User: The target is a PBECR2 nuclease fold domain-containing protein from Sedimentibacter, possibly just one domain of it.

Target sequence: MSEKFDIDNVVENVYELGLLKLSIIELLGIEAQESKILISKDKITYTKKHCKDYSCYDEFKLHTEAAPEIIESPDYVGIHPKGDSIVFIKEISKNVLVAVRLSNTDKKWVKTIYPITDAKLNNYIRSGRLKKVDK

Starting binder: QIRLTEDEFQDLFDDAAEALFVFIKTGSFSAFRRRARRSRGFRRFFRLFRRYYRRNPSSSSSERALYDIFSNGWEEFKRRHLQ

The predicted pose of the binder on its target:
């Protein structure tokens, strides 16, 4: 069950955004187990530094609060080049990347949420770092 | 008196979250203790978390209760040590 957060009124200390599904684990070919993906109140506050990457606050709010949807039904998934996180990418209006730190447990924390350009997305696709998620 | 940058807090948070997940799975503070040996900042946080955990009668009742205890300890740690 995914929980939605309101960036203007963060009432819970932790939100369950969704699952790292077995189908995604298999697509990525990684050693992991199906896991709950969590975000902390502290991280929600910290991600406000990315407001400047959007045209206005309302755009930032809409895209950031889409994190549960991005995790539930991503367009692309991959492993960050440093090997320490899984990335989920979905086009809302802009392409948004949610990075989730890998762990050896059945729980994983969101590390960061930010928009990426079409050019950068295409570069990741061409380099083979992303897998397209079939709908 | 330890003072940490925001970047150092983010790095510590990642480690603290992993140690919490091990604690949830195993009931053991071993991951906290291991990390506390390598970092004075982490050791300060671990002491706060452990104190809050021991003082909270509902601490073993749910993962949500543990997340709340963890978050309370983290907020106190930041209040004391953020530059």
């Amino acid at each position: 069950m995914s929980e939605k957060f309101d960036i203007d009124n963060v009432v819970e200390n932790v939100y369950e955004l969704g699952l790292l599904k077995l189908s995604i684990i298999e697509l990525l070919g990684i050693e992991a187990q199906e896991s709950k993906i969590l975000i902390s109140k502290d991280k929600i506050t910290y991600t406000k530094k990315h407001c400047k990457d959007y045209s206005c606050y309302d755009e930032f709010k809409l895209h950031t609060e889409a994190a549960p949807e991005i995790i539930e039904s991503p367009d692309y998934v991959g492993i960050h080049p440093k090997g320490d996180s899984i990335v989920f990418i979905k086009e809302i209006s802009k392409n948004v990347l949610v990075a989730v730190r890998l762990s050896n447990t059945d729980k994983k924390w969101v590390k960061t949420i930010y928009p990426i350009t079409d050019a950068k997305l295409n570069n990741y696709i061409r380099s083979g770092r992303l897998k397209k998620v079939d709908k | 008196q330890i003072r940490l940058t925001e970047d150092e807090f983010q790095d510590l948070f990642d480690d603290a979250a992993e140690a919490l997940f091990v604690f949830i799975k195993t009931g053991s503070f071993s991951a906290f203790r291991r990390r506390a040996r390598r970092s004075r900042g982490f050791r300060r946080f671990f002491r706060l978390f452990r104190r809050y955990y021991r003082r909270n009668p509902s601490s073993s009742s749910s993962e949500r209760a543990l997340y709340d205890i963890f978050s309370n300890g983290w907020e106190e740690f930041k209040r004391r040590h953020l530059q």

Reply: Every structure and effect described here is computed by a model that predicts and rates the interface; none is measured.

User: In the binder's first helix, Ala17 rests against the target's Trp109. Does changing alanine 17 to leucine hurt binding?

Reply: Yes, it is predicted to hurt badly. The mutant cannot be placed on the target with confidence, so its contacts are unknown. Leucine may be too bulky this close to the tryptophan. The starting design remains the incumbent.

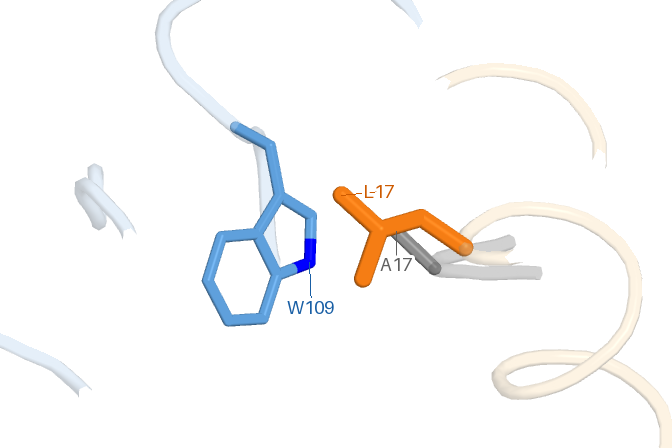
Alanine 17 to leucine beside Trp109, with the old side chain gray, the new one orange and target residues blue. Each close-up shows one of several predicted models, with close polar atoms joined by dashes; only those that persist from model to model count as bonds in the text.

User: Ser71, in the binder's fourth helix, touches the target's Asn13. If you tried serine 71 to phenylalanine, what would you anticipate?

Reply: A decline in predicted binding, so serine stays. The ring reaches the target's Asn13, Val14 and Ser40, but the binder's Arg64 loses its hydrogen bond to the Val14 backbone, Tyr67 leaves Leu38, and Trp74 stops packing against Asp42. The added bulk probably unsettles the helix.

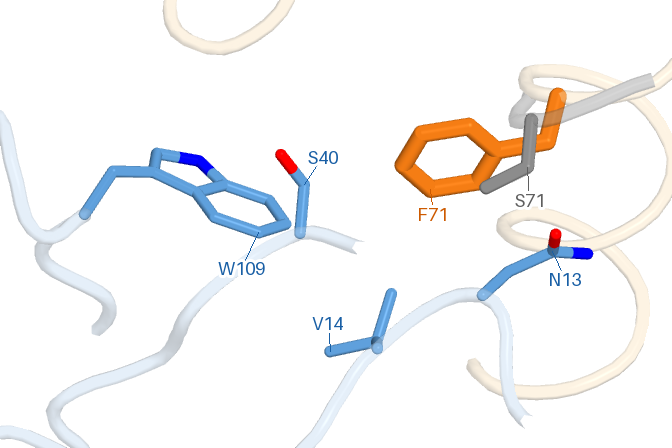
Serine 71 to phenylalanine, with the target's Asn13, Val14, Ser40 and Trp109.

User: Asp14, in the first helix, lies against the target's Arg101 and forms a salt bridge with it. Weaker or stronger: the binder with aspartate 14 to leucine?

Reply: Stronger, in the prediction, and this mutant becomes the incumbent. Leucine packs against both Arg101 and Lys111 of the target. Arginine and lysine have long hydrocarbon stems, and covering them may be worth more than the salt bridge. Elsewhere, the binder's Arg64 gains a salt bridge to Glu12, while its Phe21 and Tyr67 lose some packing.

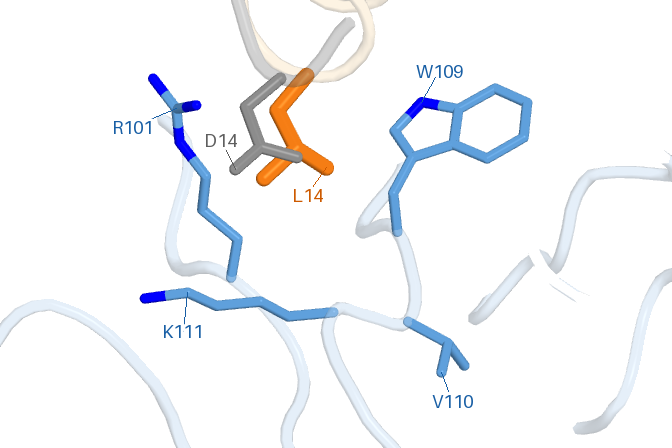
Aspartate 14 to leucine, with the target's Arg101, Trp109, Val110 and Lys111.

User: In this incumbent, Ala17 still touches the target's Trp109. Is alanine 17 to leucine harmful or helpful to the complex?

Reply: Very harmful, as modelled, and the change is dropped. Again no reliable binding mode emerges, so having Leu14 in the binder apparently makes no room for it.

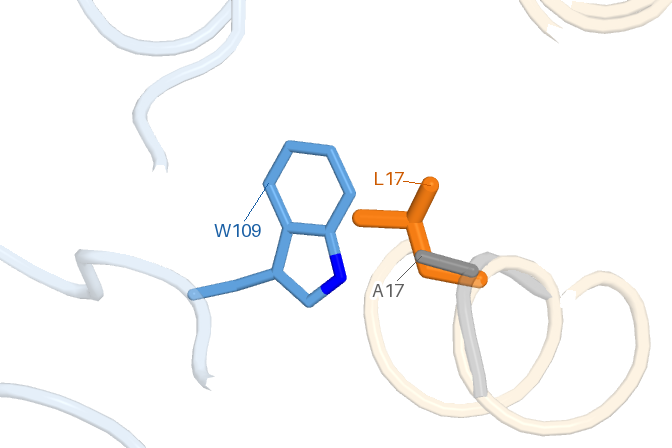
Alanine 17 to leucine in the Leu14 binder, beside the target's Trp109.

User: Gln10, in the first helix, hydrogen-bonds to the target's Asp42 and Lys43 and lies against Tyr46. Does glutamine 10 to isoleucine hurt binding?

Reply: Yes, predicted binding falls sharply, and the mutant's position on the target is uncertain. Glutamine's amide can both donate and accept hydrogen bonds, which suits an acid and a base side by side. Isoleucine does neither, a likely reason for the loss. Glutamine stays.

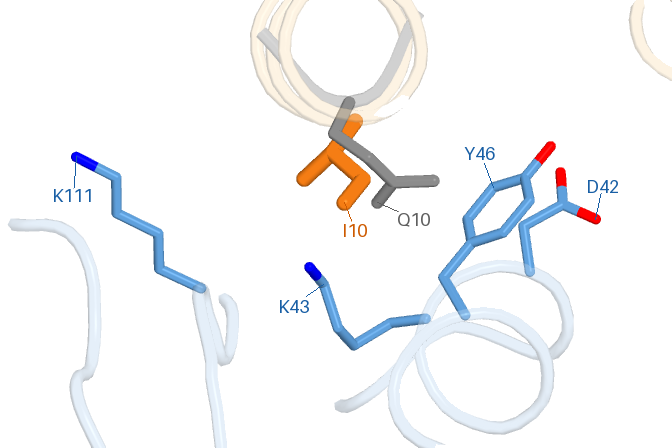
Glutamine 10 to isoleucine, with the target's Asp42, Lys43, Tyr46 and Lys111.

User: Further along that helix, Phe21 contacts the target's Leu38, Thr105, Lys107 and Trp109. What would you anticipate from phenylalanine 21 to valine?

Reply: An improvement in predicted binding, making this the incumbent. Valine keeps Thr105, Lys107 and Trp109 but no longer reaches Leu38. The binder's Phe13 also leaves Trp109, and its Trp74 loses a hydrogen bond to Asp42. Those losses don't explain the gain; perhaps a compact side chain fits more easily beside the Thr105 loop.

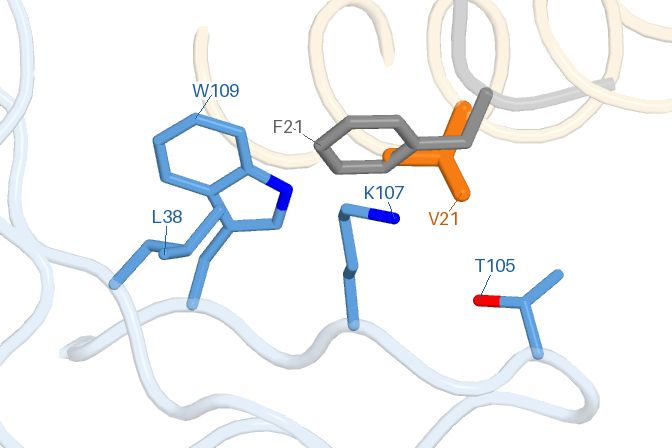
Phenylalanine 21 to valine, with the target's Leu38, Thr105, Lys107 and Trp109.

User: The binder's Pro57 sits in a loop without lasting target contact, and Arg64, in the fourth helix, hydrogen-bonds to the backbone of the target's Val14. Weaker or stronger: proline 57 to alanine together with arginine 64 to lysine?

Reply: Stronger, by prediction, and both changes enter the incumbent. Ala57 stays off the target, while Lys64 forms a salt bridge with the target's Glu12 in place of the backbone bond. That charge pairing could help, but so could a more flexible loop, and neither change can be credited alone.

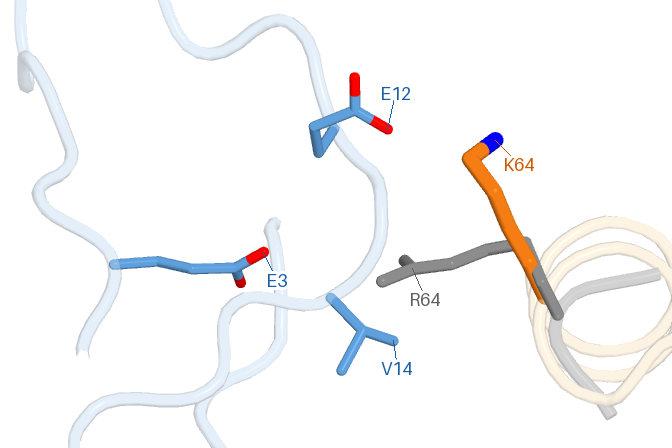
Arginine 64 to lysine, with the target's Glu3, Glu12 and Val14.

User: With Val21, Ala57 and Lys64 in place, the binder's Ala17 still meets the target's Trp109. Is alanine 17 to leucine harmful or helpful now?

Reply: Harmful to predicted binding, though less drastically, and alanine stays. This time leucine is modelled against Trp109. The binder's Phe13 and Lys25 pick up contacts with Asp42 and Thr105 respectively, but its Trp74 and Lys78 stop packing against Asp42. The binder seems to shift to accommodate the bulk.

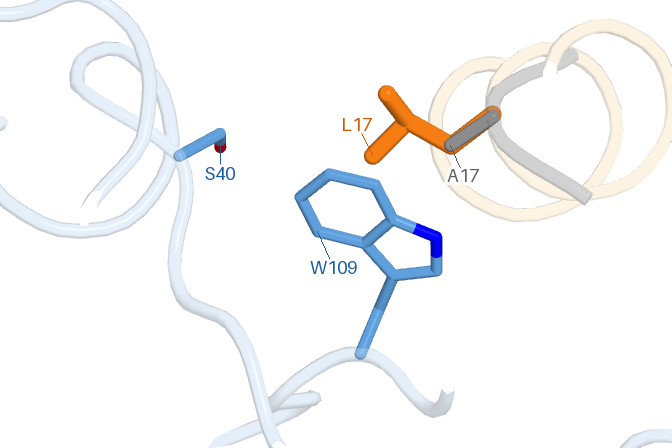
Alanine 17 to leucine, with the target's Ser40 and Trp109.

User: Arg44, in the binder's third helix, has no persistent contact with the target. Does arginine 44 to leucine hurt binding?

Reply: No, predicted binding is essentially unchanged, and the incumbent stands. Leucine doesn't engage the target either, which probably explains the indifference. The binder's Glu6 comes to rest against Tyr46, without evident benefit.

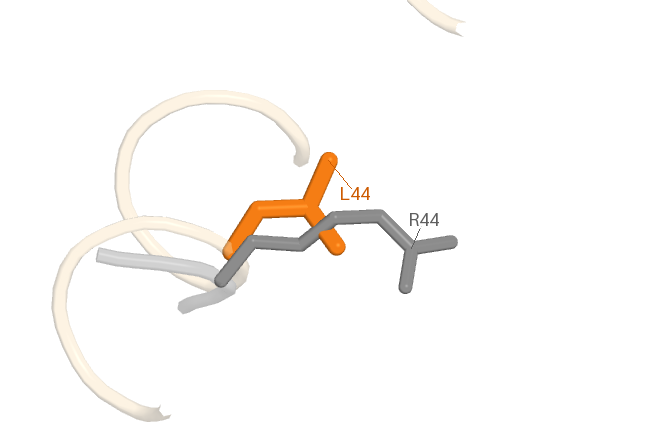
Arginine 44 to leucine, with no target residue near enough to draw.

User: The binder's Ser71 still touches the target's Asn13. What would you anticipate from serine 71 to phenylalanine in this incumbent?

Reply: Another predicted decline, so it is not kept. The ring again spans the target's Asn13, Val14 and Ser40, and the binder's Lys25 reaches Thr105. However, its Val21 loses Trp109 and Trp74 again stops packing against Asp42. The ring's contacts appear to come at the expense of the wider fit.

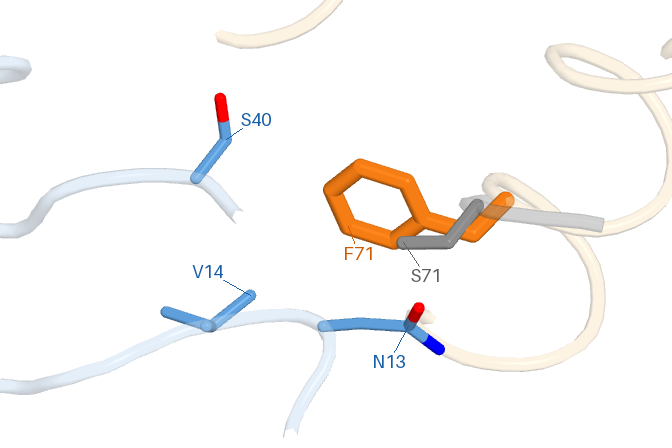
Serine 71 to phenylalanine, with the target's Asn13, Val14 and Ser40.

User: Glu75, in the fourth helix, sits near the target's Asp42, and both are negative. Weaker or stronger: the binder with glutamate 75 to asparagine?

Reply: Neither, in the model, so glutamate remains. Asparagine removes that like-charge pairing but finds no stable partner. Meanwhile the binder's Glu6 lies against Tyr46 and brings its own negative charge near Asp42. One repulsion may replace another, or the original may have cost little.

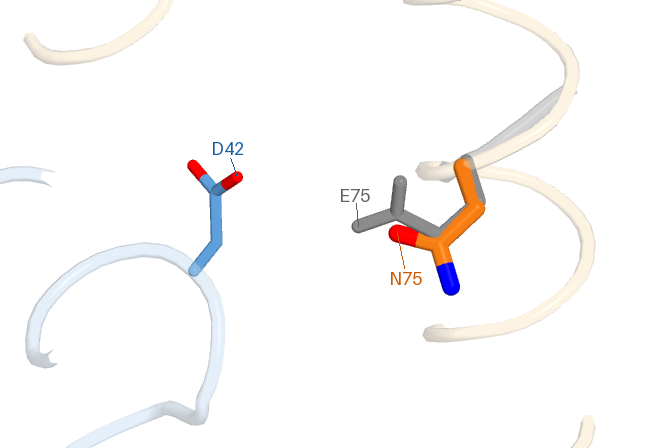
Glutamate 75 to asparagine, near the target's Asp42.

User: Arg55, in the third helix, makes no regular contact with the target. Is arginine 55 to alanine harmful or helpful?

Reply: Neither; it is predicted to be roughly neutral and is not carried forward. Alanine is also clear of the target, so this side chain seems to matter little to the interface.

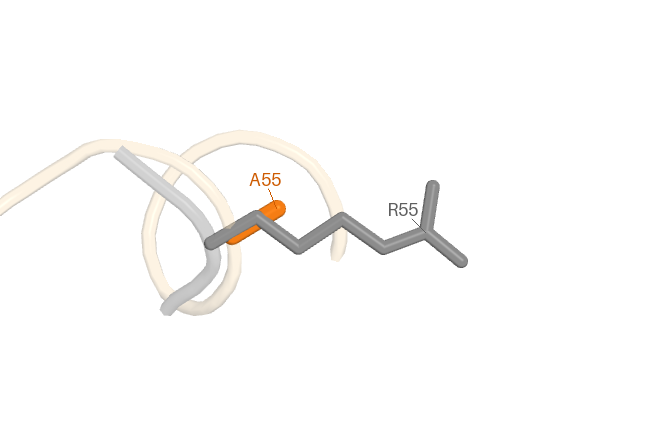
Arginine 55 to alanine, with no target residue within drawing range.

User: The binder's Leu14 lies against the target's Arg101 and Lys111. Does changing leucine 14 back to aspartate hurt binding?

Reply: Yes, the predicted loss is large, and leucine stays. Aspartate forms a salt bridge with the target's Lys43 and still touches Arg101, with a backbone hydrogen bond there, but loses Lys111. The binder's Ala17 gains a backbone hydrogen bond to Trp109, while its Lys78 stops packing against Asp42. Leucine now wins in both directions, suggesting that nonpolar packing matters more here than charge pairing.

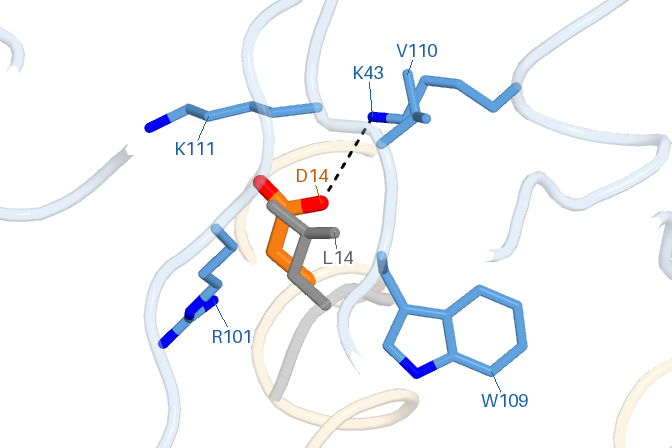
Leucine 14 to aspartate, with the target's Lys43, Arg101, Trp109, Val110 and Lys111.

User: Next door, the binder's Asp15 forms a salt bridge with the target's Arg101. What would you anticipate from aspartate 15 to serine?

Reply: A decline in predicted binding, so aspartate is retained. Serine only grazes Arg101, and the binder's Glu18 loses contact with Ser103. The arginine seems best served by a division of labor, with leucine packing against it and a neighboring acid balancing its charge.

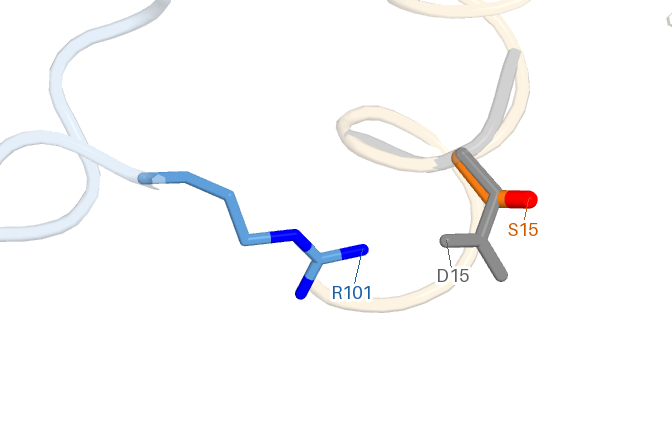
Aspartate 15 to serine, beside the target's Arg101.

User: The binder's Ala17 touches the target's Trp109, while Ser61, in a loop, has no consistent contact. Weaker or stronger: alanine 17 to leucine combined with serine 61 to leucine?

Reply: Much weaker, as predicted, and neither is kept. Leu17 rests on Trp109, and Leu61 stays off the target. The binder's Glu6 and Phe13 gain packing with Tyr46 and Asp42 respectively, while its Glu18 loses Ser103 and Lys78 stops packing against Asp42. Leu17 alone is already unfavorable in this incumbent; the steeper fall suggests Leu61 adds a cost that the contacts don't explain.

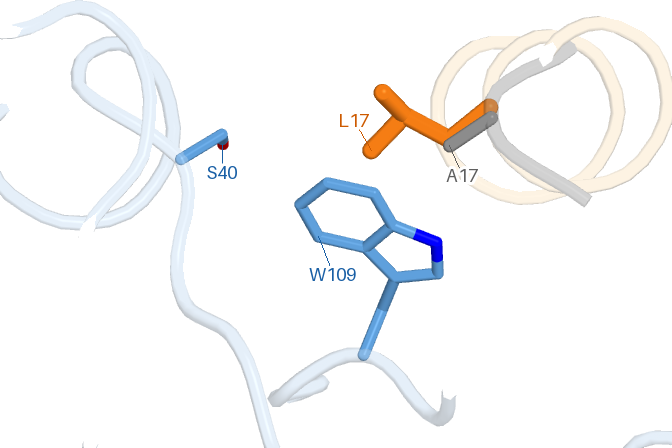
Alanine 17 to leucine in the double mutant, with the target's Ser40 and Trp109.

User: At the same spot against the target's Trp109, is alanine 17 to glycine harmful or helpful?

Reply: Helpful, according to the prediction, and this mutant becomes the incumbent. Gly17 makes a backbone hydrogen bond to Trp109. The binder's Phe13 regains its contact with that tryptophan and Trp74 its hydrogen bond to Asp42, although Val21 loses Trp109. Glycine usually costs a helix some stability, but here it probably lets the backbone approach closely. That also fits leucine's poor showing.

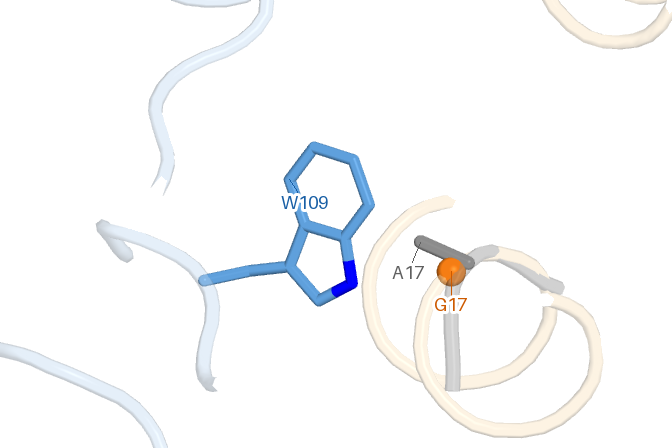
Alanine 17 to glycine, beside the target's Trp109.

User: The binder's Val21 now touches the target's Thr105 and Lys107. Does valine 21 to arginine hurt binding?

Reply: Yes, severely in the prediction, and valine stays. No dependable arrangement of the complex emerges, so any reason is tentative. Arginine is long and would bring positive charge near the target's Lys107. With valine also outperforming phenylalanine, a compact, uncharged residue seems to fit best.

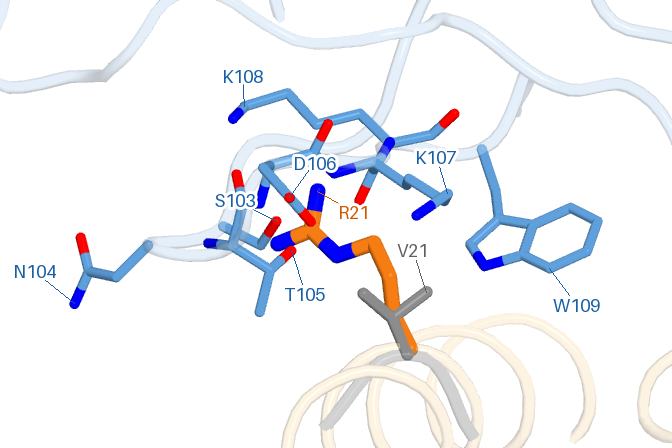
Valine 21 to arginine, overlaid on the incumbent's pose, with the target's Ser103 through Trp109.

User: The binder's Gln10 still hydrogen-bonds to the target's Asp42 and Lys43 and leans on Tyr46. What would you anticipate from glutamine 10 to lysine?

Reply: A steep predicted decline, with no trustworthy placement on the target, so glutamine remains. Lysine might pair with Asp42, but it cannot accept a hydrogen bond and could repel Lys43. Like the isoleucine mutant, this suggests the site needs the amide's ability to serve both partners.

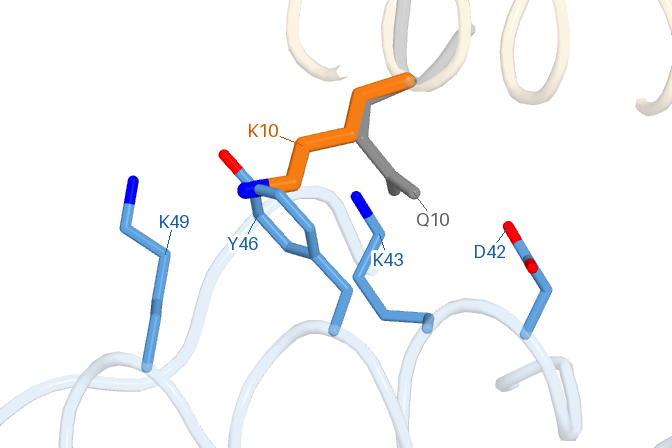
Glutamine 10 to lysine, overlaid on the incumbent's pose, with the target's Asp42, Lys43, Tyr46 and Lys49.

User: Which design comes out best overall?

Reply: The incumbent carrying aspartate 14 to leucine, alanine 17 to glycine, phenylalanine 21 to valine, proline 57 to alanine and arginine 64 to lysine. Its interface is modelled with confidence, and its predicted binding is far better than the starting design's.

Its sequence: QIRLTEDEFQDLFLDAGEALVVFIKTGSFSAFRRRARRSRGFRRFFRLFRRYYRRNASSSSSEKALYDIFSNGWEEFKRRHLQ

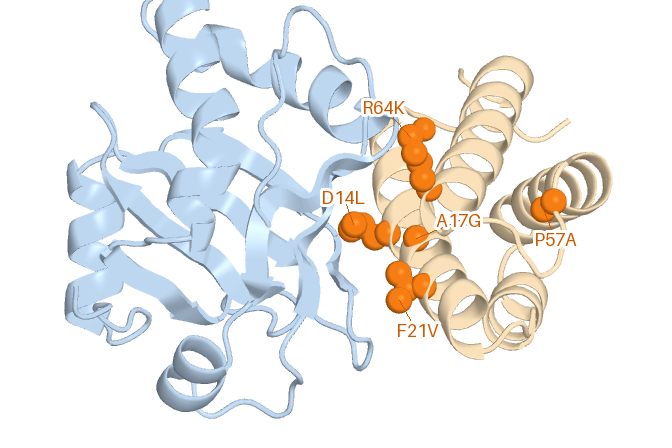
The whole final complex, with the target pale blue, the binder pale orange and side chains that differ from the start as orange spheres.

User: What does this target want from a binder?

Reply: The predictions favor a closely fitting first helix. That means Gln10's amide for the target's Asp42 and Lys43, nonpolar Leu14 against Arg101 and Lys111, and acidic Asp15 to pair with Arg101. It also means Gly17 at Trp109, where Phe13 packs too, and compact Val21 against Thr105 and Lys107.

The fourth helix supplies the other side, where the predictions favor small Ser71 by the target's Asn13. Lys64 pairs with Glu12, though its benefit is not separated from Ala57's. The binder's Glu63 pairs with Lys107, Tyr67 covers Val14 and Leu38, Asp68 bonds to Asn13, and Trp74 and Lys78 hold Asp42, but their importance is untested.

The changes tried at binder positions 44, 55 and 75 make little predicted difference. The predictions argue against bulk at 17, 21 and 71, isoleucine or lysine at 10, aspartate at 14, and removing the acid at 15.